The surface this binder covers is an exposed strand, a short helix and the surrounding loops of a carbohydrate binding domain-containing protein from Hymenobacter. It offers backbone groups to pair with, a patch of aromatic and aliphatic side chains, and an arginine on the strand itself. The binder is a minibinder of 63 residues. Everything said here about binding, structures and outcomes alike, rests on computed models of the complex rather than on measurements.

Target sequence: MRKYLLLLLLPLIAACSGSDNQDDKNANYIMTNDFEAFDGWIPANGSLNAEQAHSGKYSIKVDKAQEYSMGFRNFLGKVSARKPYKVKLSCWAYLPSNKATAHYQLQILDPVTGEKIFEDGIVLTNMINDYRTWVKAEKTIKLPENIAYSHEIRVFLWRATAEVPVYIDDVSLILLE

Starting design: GKKIIVFAPFKTGDDDYLAVEVYDAEKIKSGFPNPRDPDQRPEVIYYFKKDKDGKLHLVDIVQ

Structure prediction before any mutation:
Amino acid sequence: MRKYLLLLLLPLIAACSGSDNQDDKNANYIMTNDFEAFDGWIPANGSLNAEQAHSGKYSIKVDKAQEYSMGFRNFLGKVSARKPYKVKLSCWAYLPSNKATAHYQLQILDPVTGEKIFEDGIVLTNMINDYRTWVKAEKTIKLPENIAYSHEIRVFLWRATAEVPVYIDDVSLILLE
Amino acid sequence: GKKIIVFAPFKTGDDDYLAVEVYDAEKIKSGFPNPRDPDQRPEVIYYFKKDKDGKLHLVDIVQ
Repeated sequence: MRKYLLLLLLPLIAACSGSDNQDDKNANYIMTNDFEAFDGWIPANGSLNAEQAHSGKYSIKVDKAQEYSMGFRNFLGKVSARKPYKVKLSCWAYLPSNKATAHYQLQILDPVTGEKIFEDGIVLTNMINDYRTWVKAEKTIKLPENIAYSHEIRVFLWRATAEVPVYIDDVSLILLE
Repeated sequence: GKKIIVFAPFKTGDDDYLAVEVYDAEKIKSGFPNPRDPDQRPEVIYYFKKDKDGKLHLVDIVQ
């Protein structure tokens, strides 16, 4: 008694889902913000807007009237149990044109003296050359050894020399080391 | 007048919070508030708590 089982061997196409830009549950986030919780609560300001958004309804911007965006601030000791050495700075950015020469900045300051200990960031037009669309910008930043738990870390968008509105959304700062 | 807005996540116990501080721009000399200057206090702070789905909900307003 012979049974031929005709197995139709379909090629197993592993659908490679795109690399994840989703929040990694195991990532050590110093901060993340999609700006959606603020709807209807915080007062009108020039940074929070519904003109463009990568996720949800809202993003933050700089323009002729708004030199600095809404920004993140905290003391290093409140965001990390250990002295940080390396972080990943990230946002999604919408640049209307190559005149969107804003800087997505990270600063560390001594709040007692006012001294700027460290500054780095992303000059968005150096990294992004696709306009009128949302593009992810990210940078791994090595922090200096002379930071302390009492120093203040800041992240914000600065208009700088931009001649058009510049939008960011879904911002994050991840502790790598 | 113009406002300066700063946000700061923090943890209390097992819960994640976000403080959103609103400042009068006329009182701020450098684009960010100076914590050493007692005249640069926030006019209001909104406190949000993160739920199990990662969404933020307002839980307090402090003036």

In the starting model, the binder's first strand pairs with the target's, Ile5 and Phe7 making backbone hydrogen bonds to target Gly71 and Arg73. Its other strands cover target Ala37, Phe38 and Trp41 through Pro43, while a long binder loop lays Phe32 against target Phe156 and its neighbours and reaches on to target Pro111 and Val112. Each round makes a change to the best design so far and is judged against it.

With Val20Trp, the predicted hold of the binder on the target loosens sharply. Val20, on the binder's second strand, packs against target Phe38 and Ile42. The tryptophan variant has no reliable docked position, so its contacts cannot be read, but an indole is probably far too large for the space a valine fills.

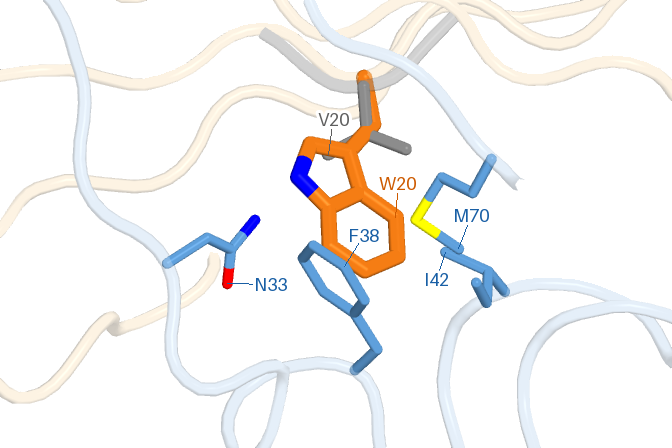
Val20Trp laid onto the earlier design's pose near target Asn33, Phe38, Ile42 and Met70, with the old side chain gray, the new one orange and the target's residues blue. Only one of the repeated predictions is pictured each time, with dashes for its possible hydrogen bonds; a bond that most other predictions lack is treated as absent in the text.

Tyr23Leu sends the computed affinity down. Tyr23, further along the same strand, hydrogen bonds to target Arg73, and with leucine the complex is no longer modelled with confidence. Leucine has no polar group in its side chain, which suggests that the arginine needs more from this neighbour than hydrophobic bulk.

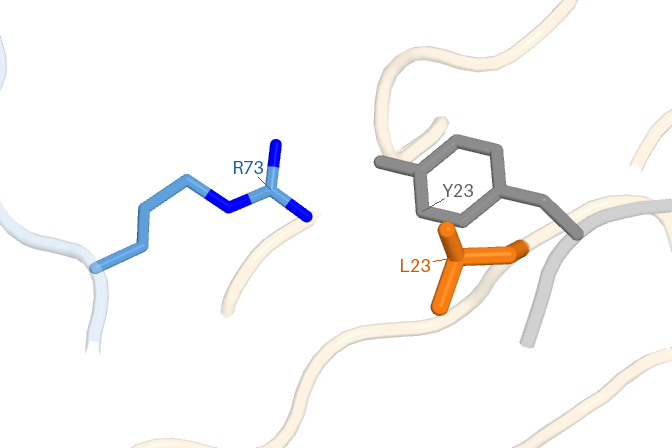
Tyr23Leu beside target Arg73.

After Tyr46Trp, the predicted affinity for the target is lower. Tyr46, on the binder's third strand, packs on target Trp41, Ile42 and Pro43 and hydrogen bonds to the backbone of Trp41. The variant's placement is uncertain. Tryptophan is still aromatic, but it is wider and carries its donor elsewhere, so it probably cannot reproduce that combination.

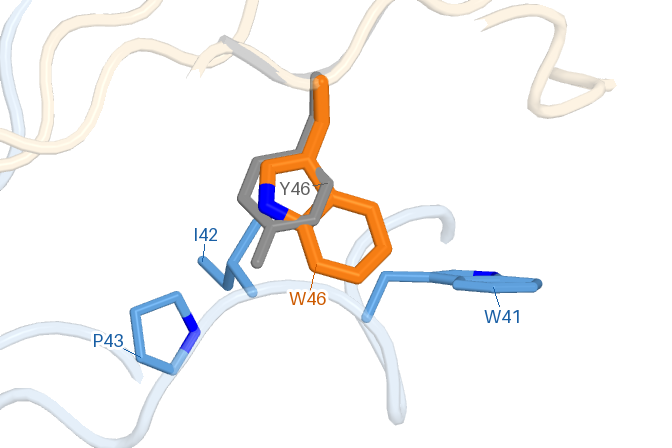
Tyr46Trp laid onto the earlier design's pose, with target Trp41, Ile42 and Pro43.

With Arg41Lys installed, the design is expected to be a better binder. Neither residue at this binder loop position makes steady contact with the target, and the positive charge is retained. Elsewhere, a backbone hydrogen bond from binder Pro9 to target Asn74 disappears. The contacts do not explain the gain, but Lys41 is carried forward.

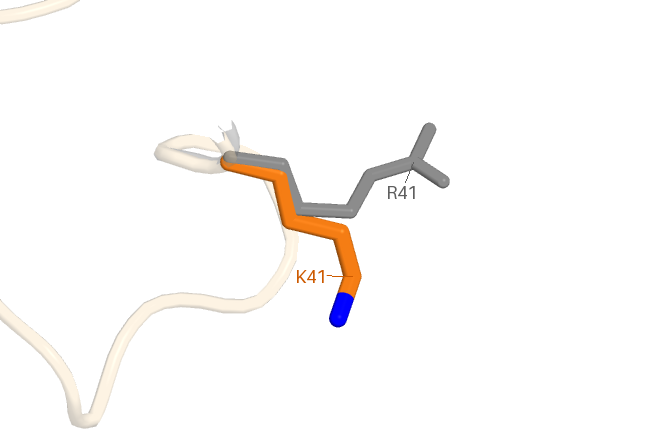
Arg41Lys, with the old binder laid onto the new pose and no target residue near enough to draw.

With Leu18Lys, the modelled grip on the target weakens greatly. Leu18, on the binder's second strand, rests against Phe38 of the target helix, and the lysine variant finds no convincing way to dock. The likely trouble is that a flexible, charged side chain covers a phenyl ring poorly and is costly to shield from water.

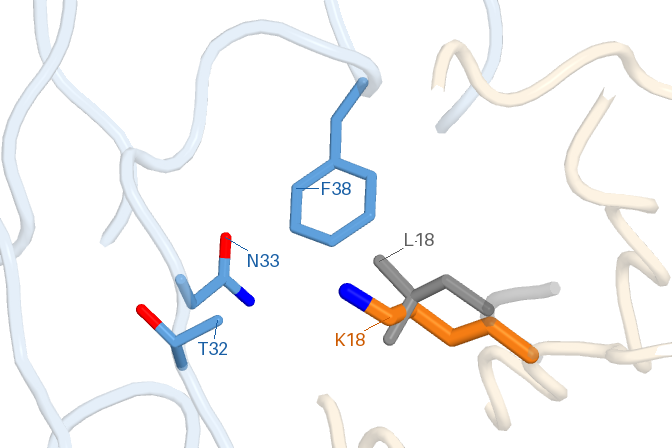
Lys in place of Leu18, the Leu18Lys change, near target Thr32, Asn33 and Phe38.

Lys2Arg leaves the computed affinity about level. Lys2, at the binder's N-terminal end, hydrogen bonds to the backbone of target Ala65, whereas arginine only grazes Ala65 and Gln66. The Pro9 bond to target Asn74 returns, and binder Pro35 picks up target Phe75 and Glu152. These shifts may offset one another, or may simply matter little. Lysine stays.

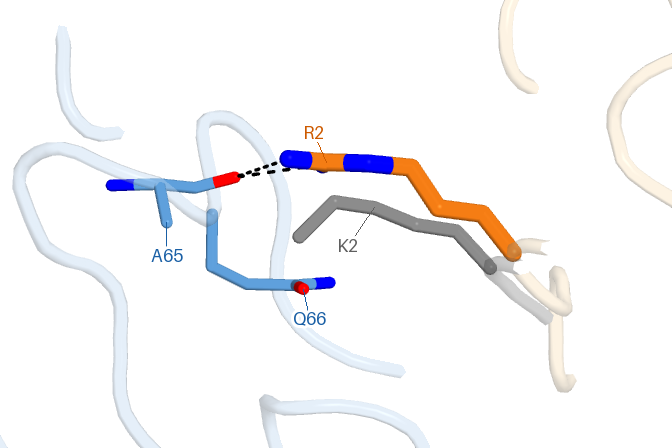
Lys2Arg next to target Ala65 and Gln66.

After Glu21Lys, the affinity is predicted to be much lower. Glu21, on the binder's second strand, forms a salt bridge with target Arg73, and reversing its charge leaves no trustworthy model of the complex. The natural reading is that an attraction has become a repulsion, at an arginine that binder Val6, Tyr23 and Phe32 also contact.

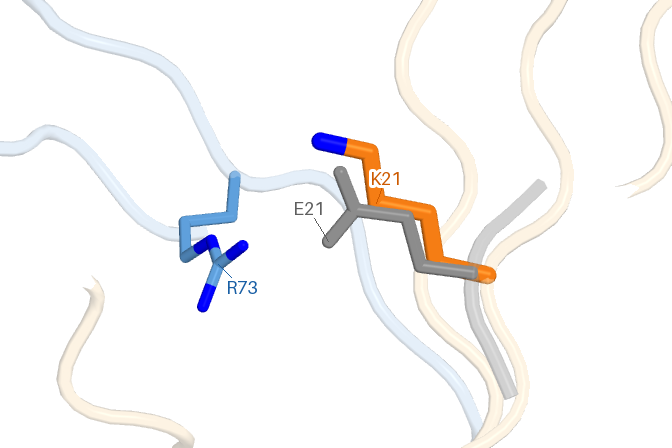
Glu21Lys laid onto the earlier design's pose, beside target Arg73.

With Arg36Asp in place, the model points to a poorer binder. Arg36, in the binder's long loop, packs on target Pro111 and Val112 and hydrogen bonds to the Val112 backbone. Aspartate just brushes Val112, and binder Pro35 loses Pro111 as well. The shorter side chain apparently cannot maintain the hold that arginine has on the target loop in this design.

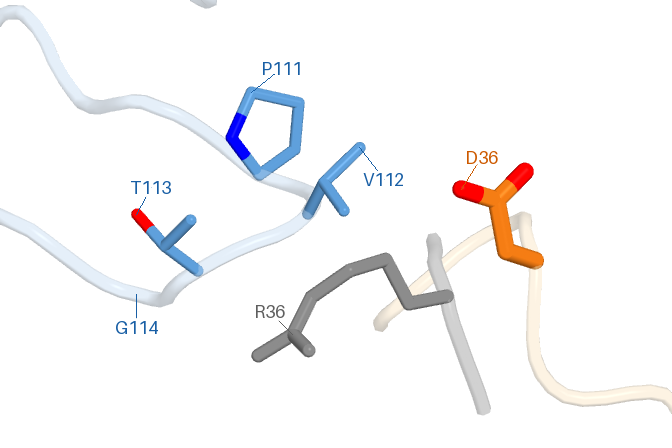
Arg36Asp by target Pro111, Val112, Thr113 and Gly114.

With Val20Ile, the predicted hold slackens. Isoleucine keeps valine's branching and hydrophobicity and adds just one carbon, yet the packing on target Phe38 and Ile42 gives way to an uncertain docking. Taken with the larger loss for tryptophan, this suggests a snug site where the penalty grows with size.

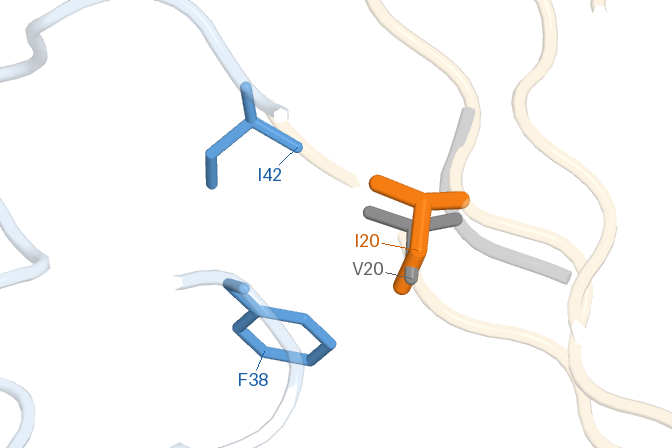
Val20Ile with target Phe38 and Ile42.

Gly31Pro sends the computed affinity sharply up. Gly31, in the binder's long loop, hardly reaches target Tyr68, whereas proline packs against it. Binder Phe32 also gains contact with target Gly71, and the Pro9 bond to target Asn74 reappears. Proline rings sit well on aromatic faces, and restricting a flexible backbone may also help position Phe32. The change joins Lys41 in the best design so far.

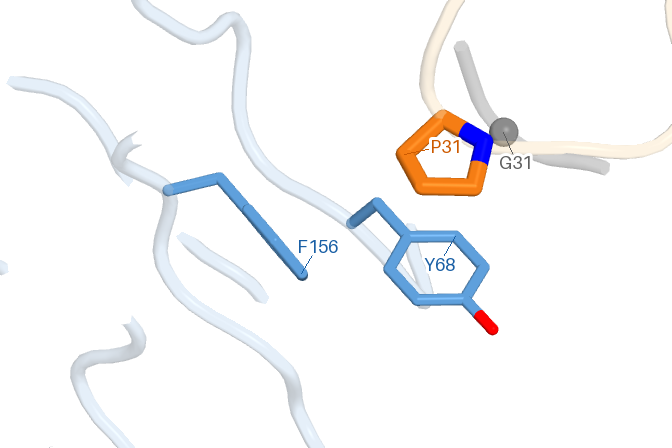
Gly31Pro with target Tyr68 and Phe156.

After Val6Tyr, the modelled affinity is far lower. Val6, on the binder's pairing strand, packs on target Arg73, and tyrosine touches both Arg73 and Gly71. Binder Phe32, however, loses those same residues and picks up target Gln107. The new ring seems to crowd Phe32 out of its seat, gaining contact at the expense of a more valuable neighbour.

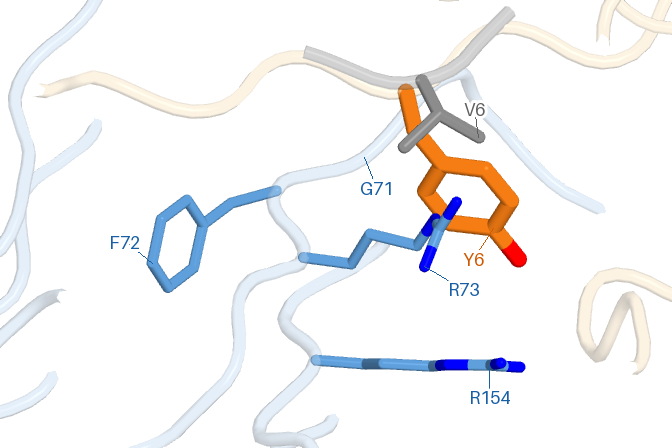
Val6Tyr among target Gly71, Phe72, Arg73 and Arg154.

With Leu56Ile installed, the design is expected to bind less well. Position 56, on the binder's fourth strand, packs on target Ala37 with either side chain, so the contacts offer no explanation. Moving the branch closer to the backbone might alter the fit against the helix, or the packing within the binder.

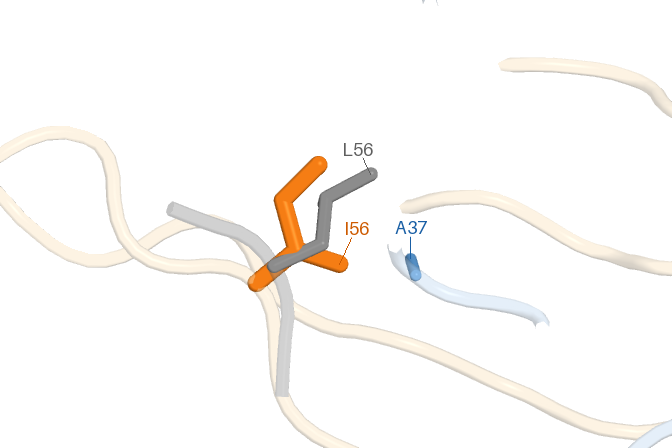
Leu56Ile next to target Ala37.

With Tyr46Val, the binder's predicted hold loosens a great deal. In the best design so far, Tyr46 packs on target Trp41 and Ile42 and hydrogen bonds to the Trp41 backbone, while valine makes no lasting contact. Since the larger tryptophan also loses ground, the site seems to call for tyrosine's particular reach, shape and hydroxyl.

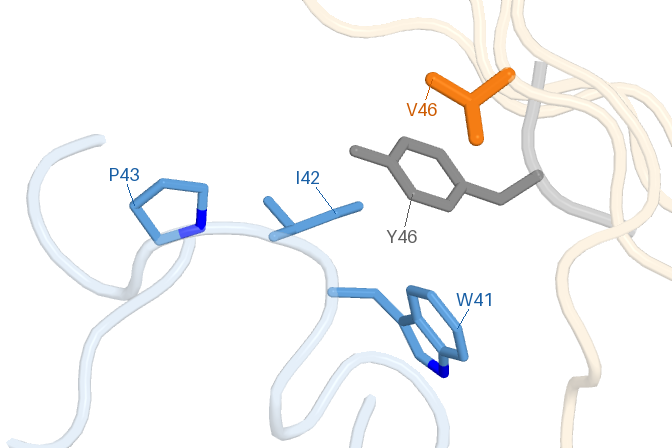
Tyr46Val with target Trp41, Ile42 and Pro43.

Asn34Ser leaves the computed affinity essentially flat. Although position 34 lies in the binder's long loop between prolines that touch the target, neither asparagine nor serine engages it steadily. One small polar residue plausibly serves as well as another here, and Asn34 is retained.

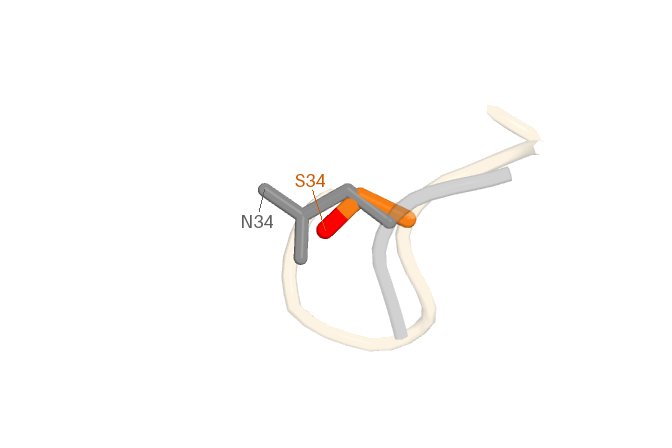
Asn34Ser, with no target residue close enough to be shown.

After Phe48Ala, the predicted affinity is lower. Phe48, on the binder's third strand, spans target Ala37, Phe38, Trp41 and Ile42. Alanine keeps no steady contact, and the binder shifts on the target. The ring probably both buries this hydrophobic patch and helps set the binder's orientation.

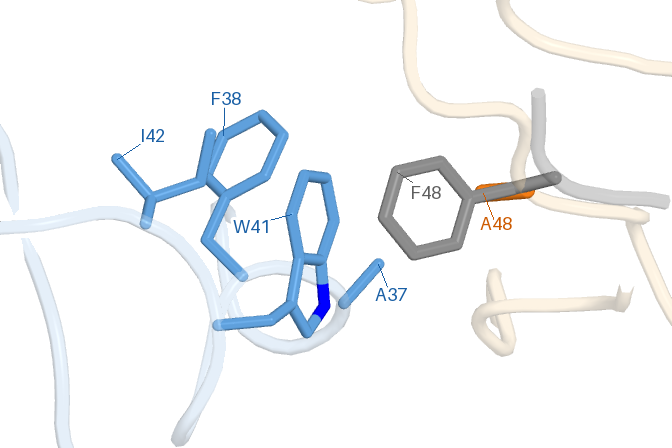
Phe48Ala with target Ala37, Phe38, Trp41 and Ile42.

With Arg36Asp installed, now in the design carrying Pro31, the model gives an equivalent binder. Here Arg36 only packs on target Val112, and aspartate does the same. The earlier loss came when arginine also had Pro111 and a backbone hydrogen bond to give up, so the cost of this change seems to depend on how the loop is seated. Arg36 stays.

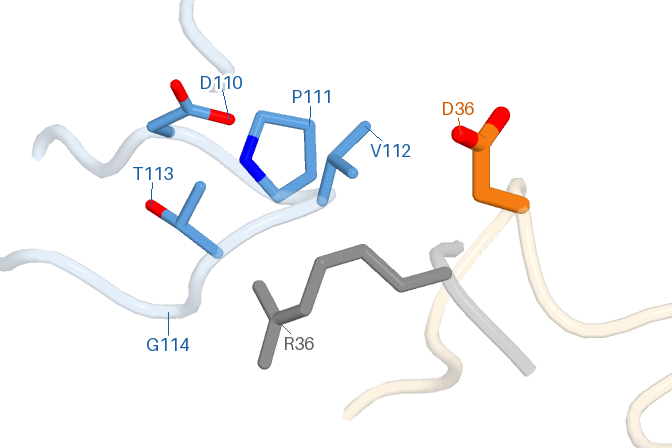
Arg36Asp near the target stretch from Asp110 to Gly114, including Val112.

With Lys29Asp, the predicted hold on the target tightens. Lys29, in the binder's long loop, has no steady target contact, and aspartate ends up close to target Glu67, a like charge that would ordinarily be unfavorable. The contacts therefore do not account for the gain, though an effect on the loop's own conformation is possible. Asp29 is carried forward with Pro31 and Lys41.

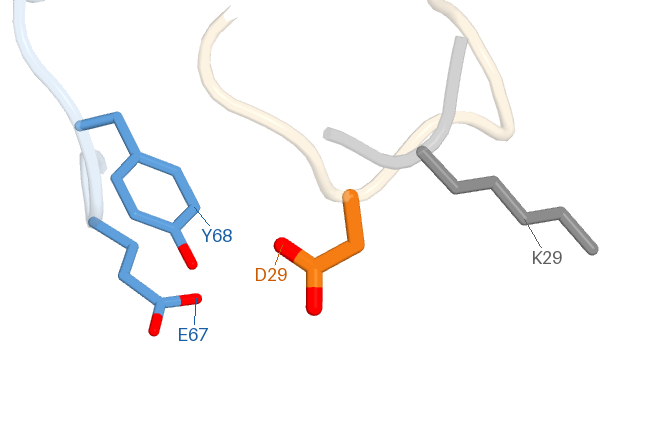
Lys29Asp near target Glu67 and Tyr68.

Leu56Ile, repeated in the design carrying Asp29, brings the computed affinity down. Once again both side chains pack on target Ala37, and the contacts leave the loss unexplained. Seeing it in both backgrounds makes a preference for leucine's shape more credible.

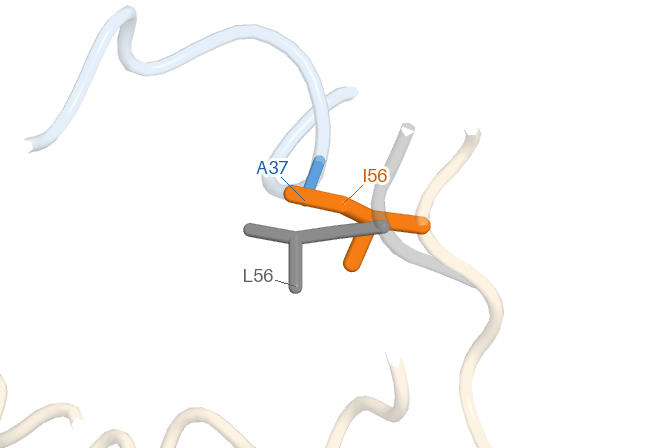
Leu56Ile against target Ala37.

After Leu18Val, the affinity is predicted to be lower. Leucine packs on target Phe38, but the shorter valine makes no consistent contact with the target. Alongside the heavier loss with lysine, this suggests that position 18 needs to be both nonpolar and long enough to reach the ring.

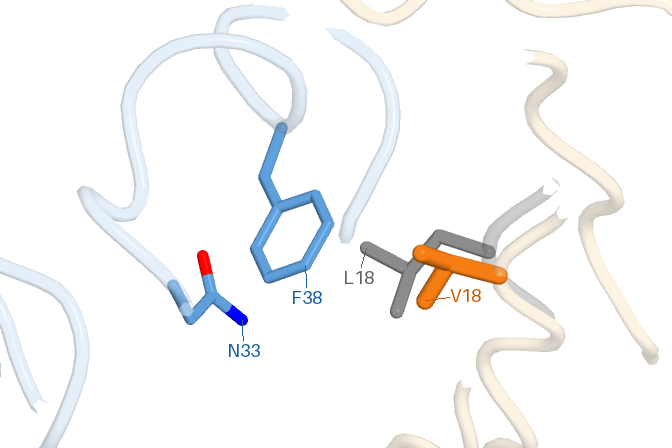
Leu18Val near target Asn33 and Phe38.

The best design overall is Lys29Asp + Gly31Pro + Arg41Lys. It is predicted to bind far better than the starting design, and its interface is modelled with confidence.

Final design: GKKIIVFAPFKTGDDDYLAVEVYDAEKIDSPFPNPRDPDQKPEVIYYFKKDKDGKLHLVDIVQ

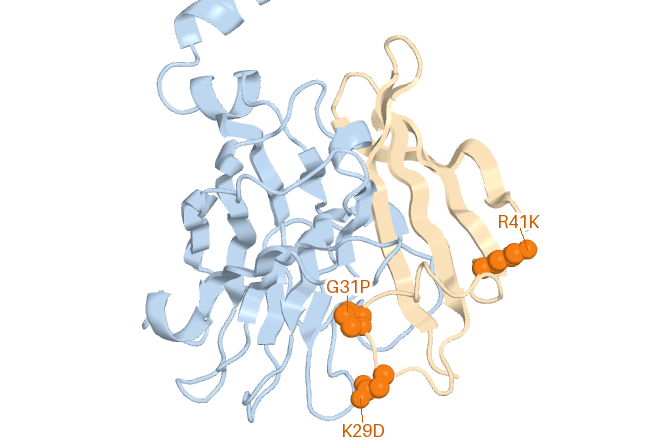
The whole final complex, with the target pale blue, the binder pale orange and the side chains that differ from the start as orange spheres.

What the predictions favor against this target is a paired strand with closely fitted side chains on either side. Binder Ile5 and Phe7 supply the pairing with target Gly71 and Arg73 and pack broadly around it, although neither is varied here. Target Arg73 is best met by an acid at binder position 21 and a hydrogen-bonding tyrosine at 23. A compact valine at 6 leaves room for binder Phe32 to lie against that arginine and target Phe156.

Over the target's hydrophobic patch, from Ala37 to Ile42, the models favor leucine at binder positions 18 and 56, valine at 20, an aromatic ring at 48, and tyrosine at 46 to reach the backbone of target Trp41. The largest predicted gain comes from the loop, where binder Pro31 packs on target Tyr68 and, in the final model, Phe156. Binder Asp29 and Lys41 are also favored, for reasons the contacts do not reveal. Positions 2 and 34 tolerate the conservative changes tried, while the value of Arg36 depends on the background.

The changes the predictions argue against are lysine facing target Arg73 or Phe38, extra bulk at binder positions 6 and 20, and shorter side chains at 18, 46 and 48. On this surface even a swap between similar hydrophobic residues can cost predicted affinity, so shape needs as much attention as chemistry.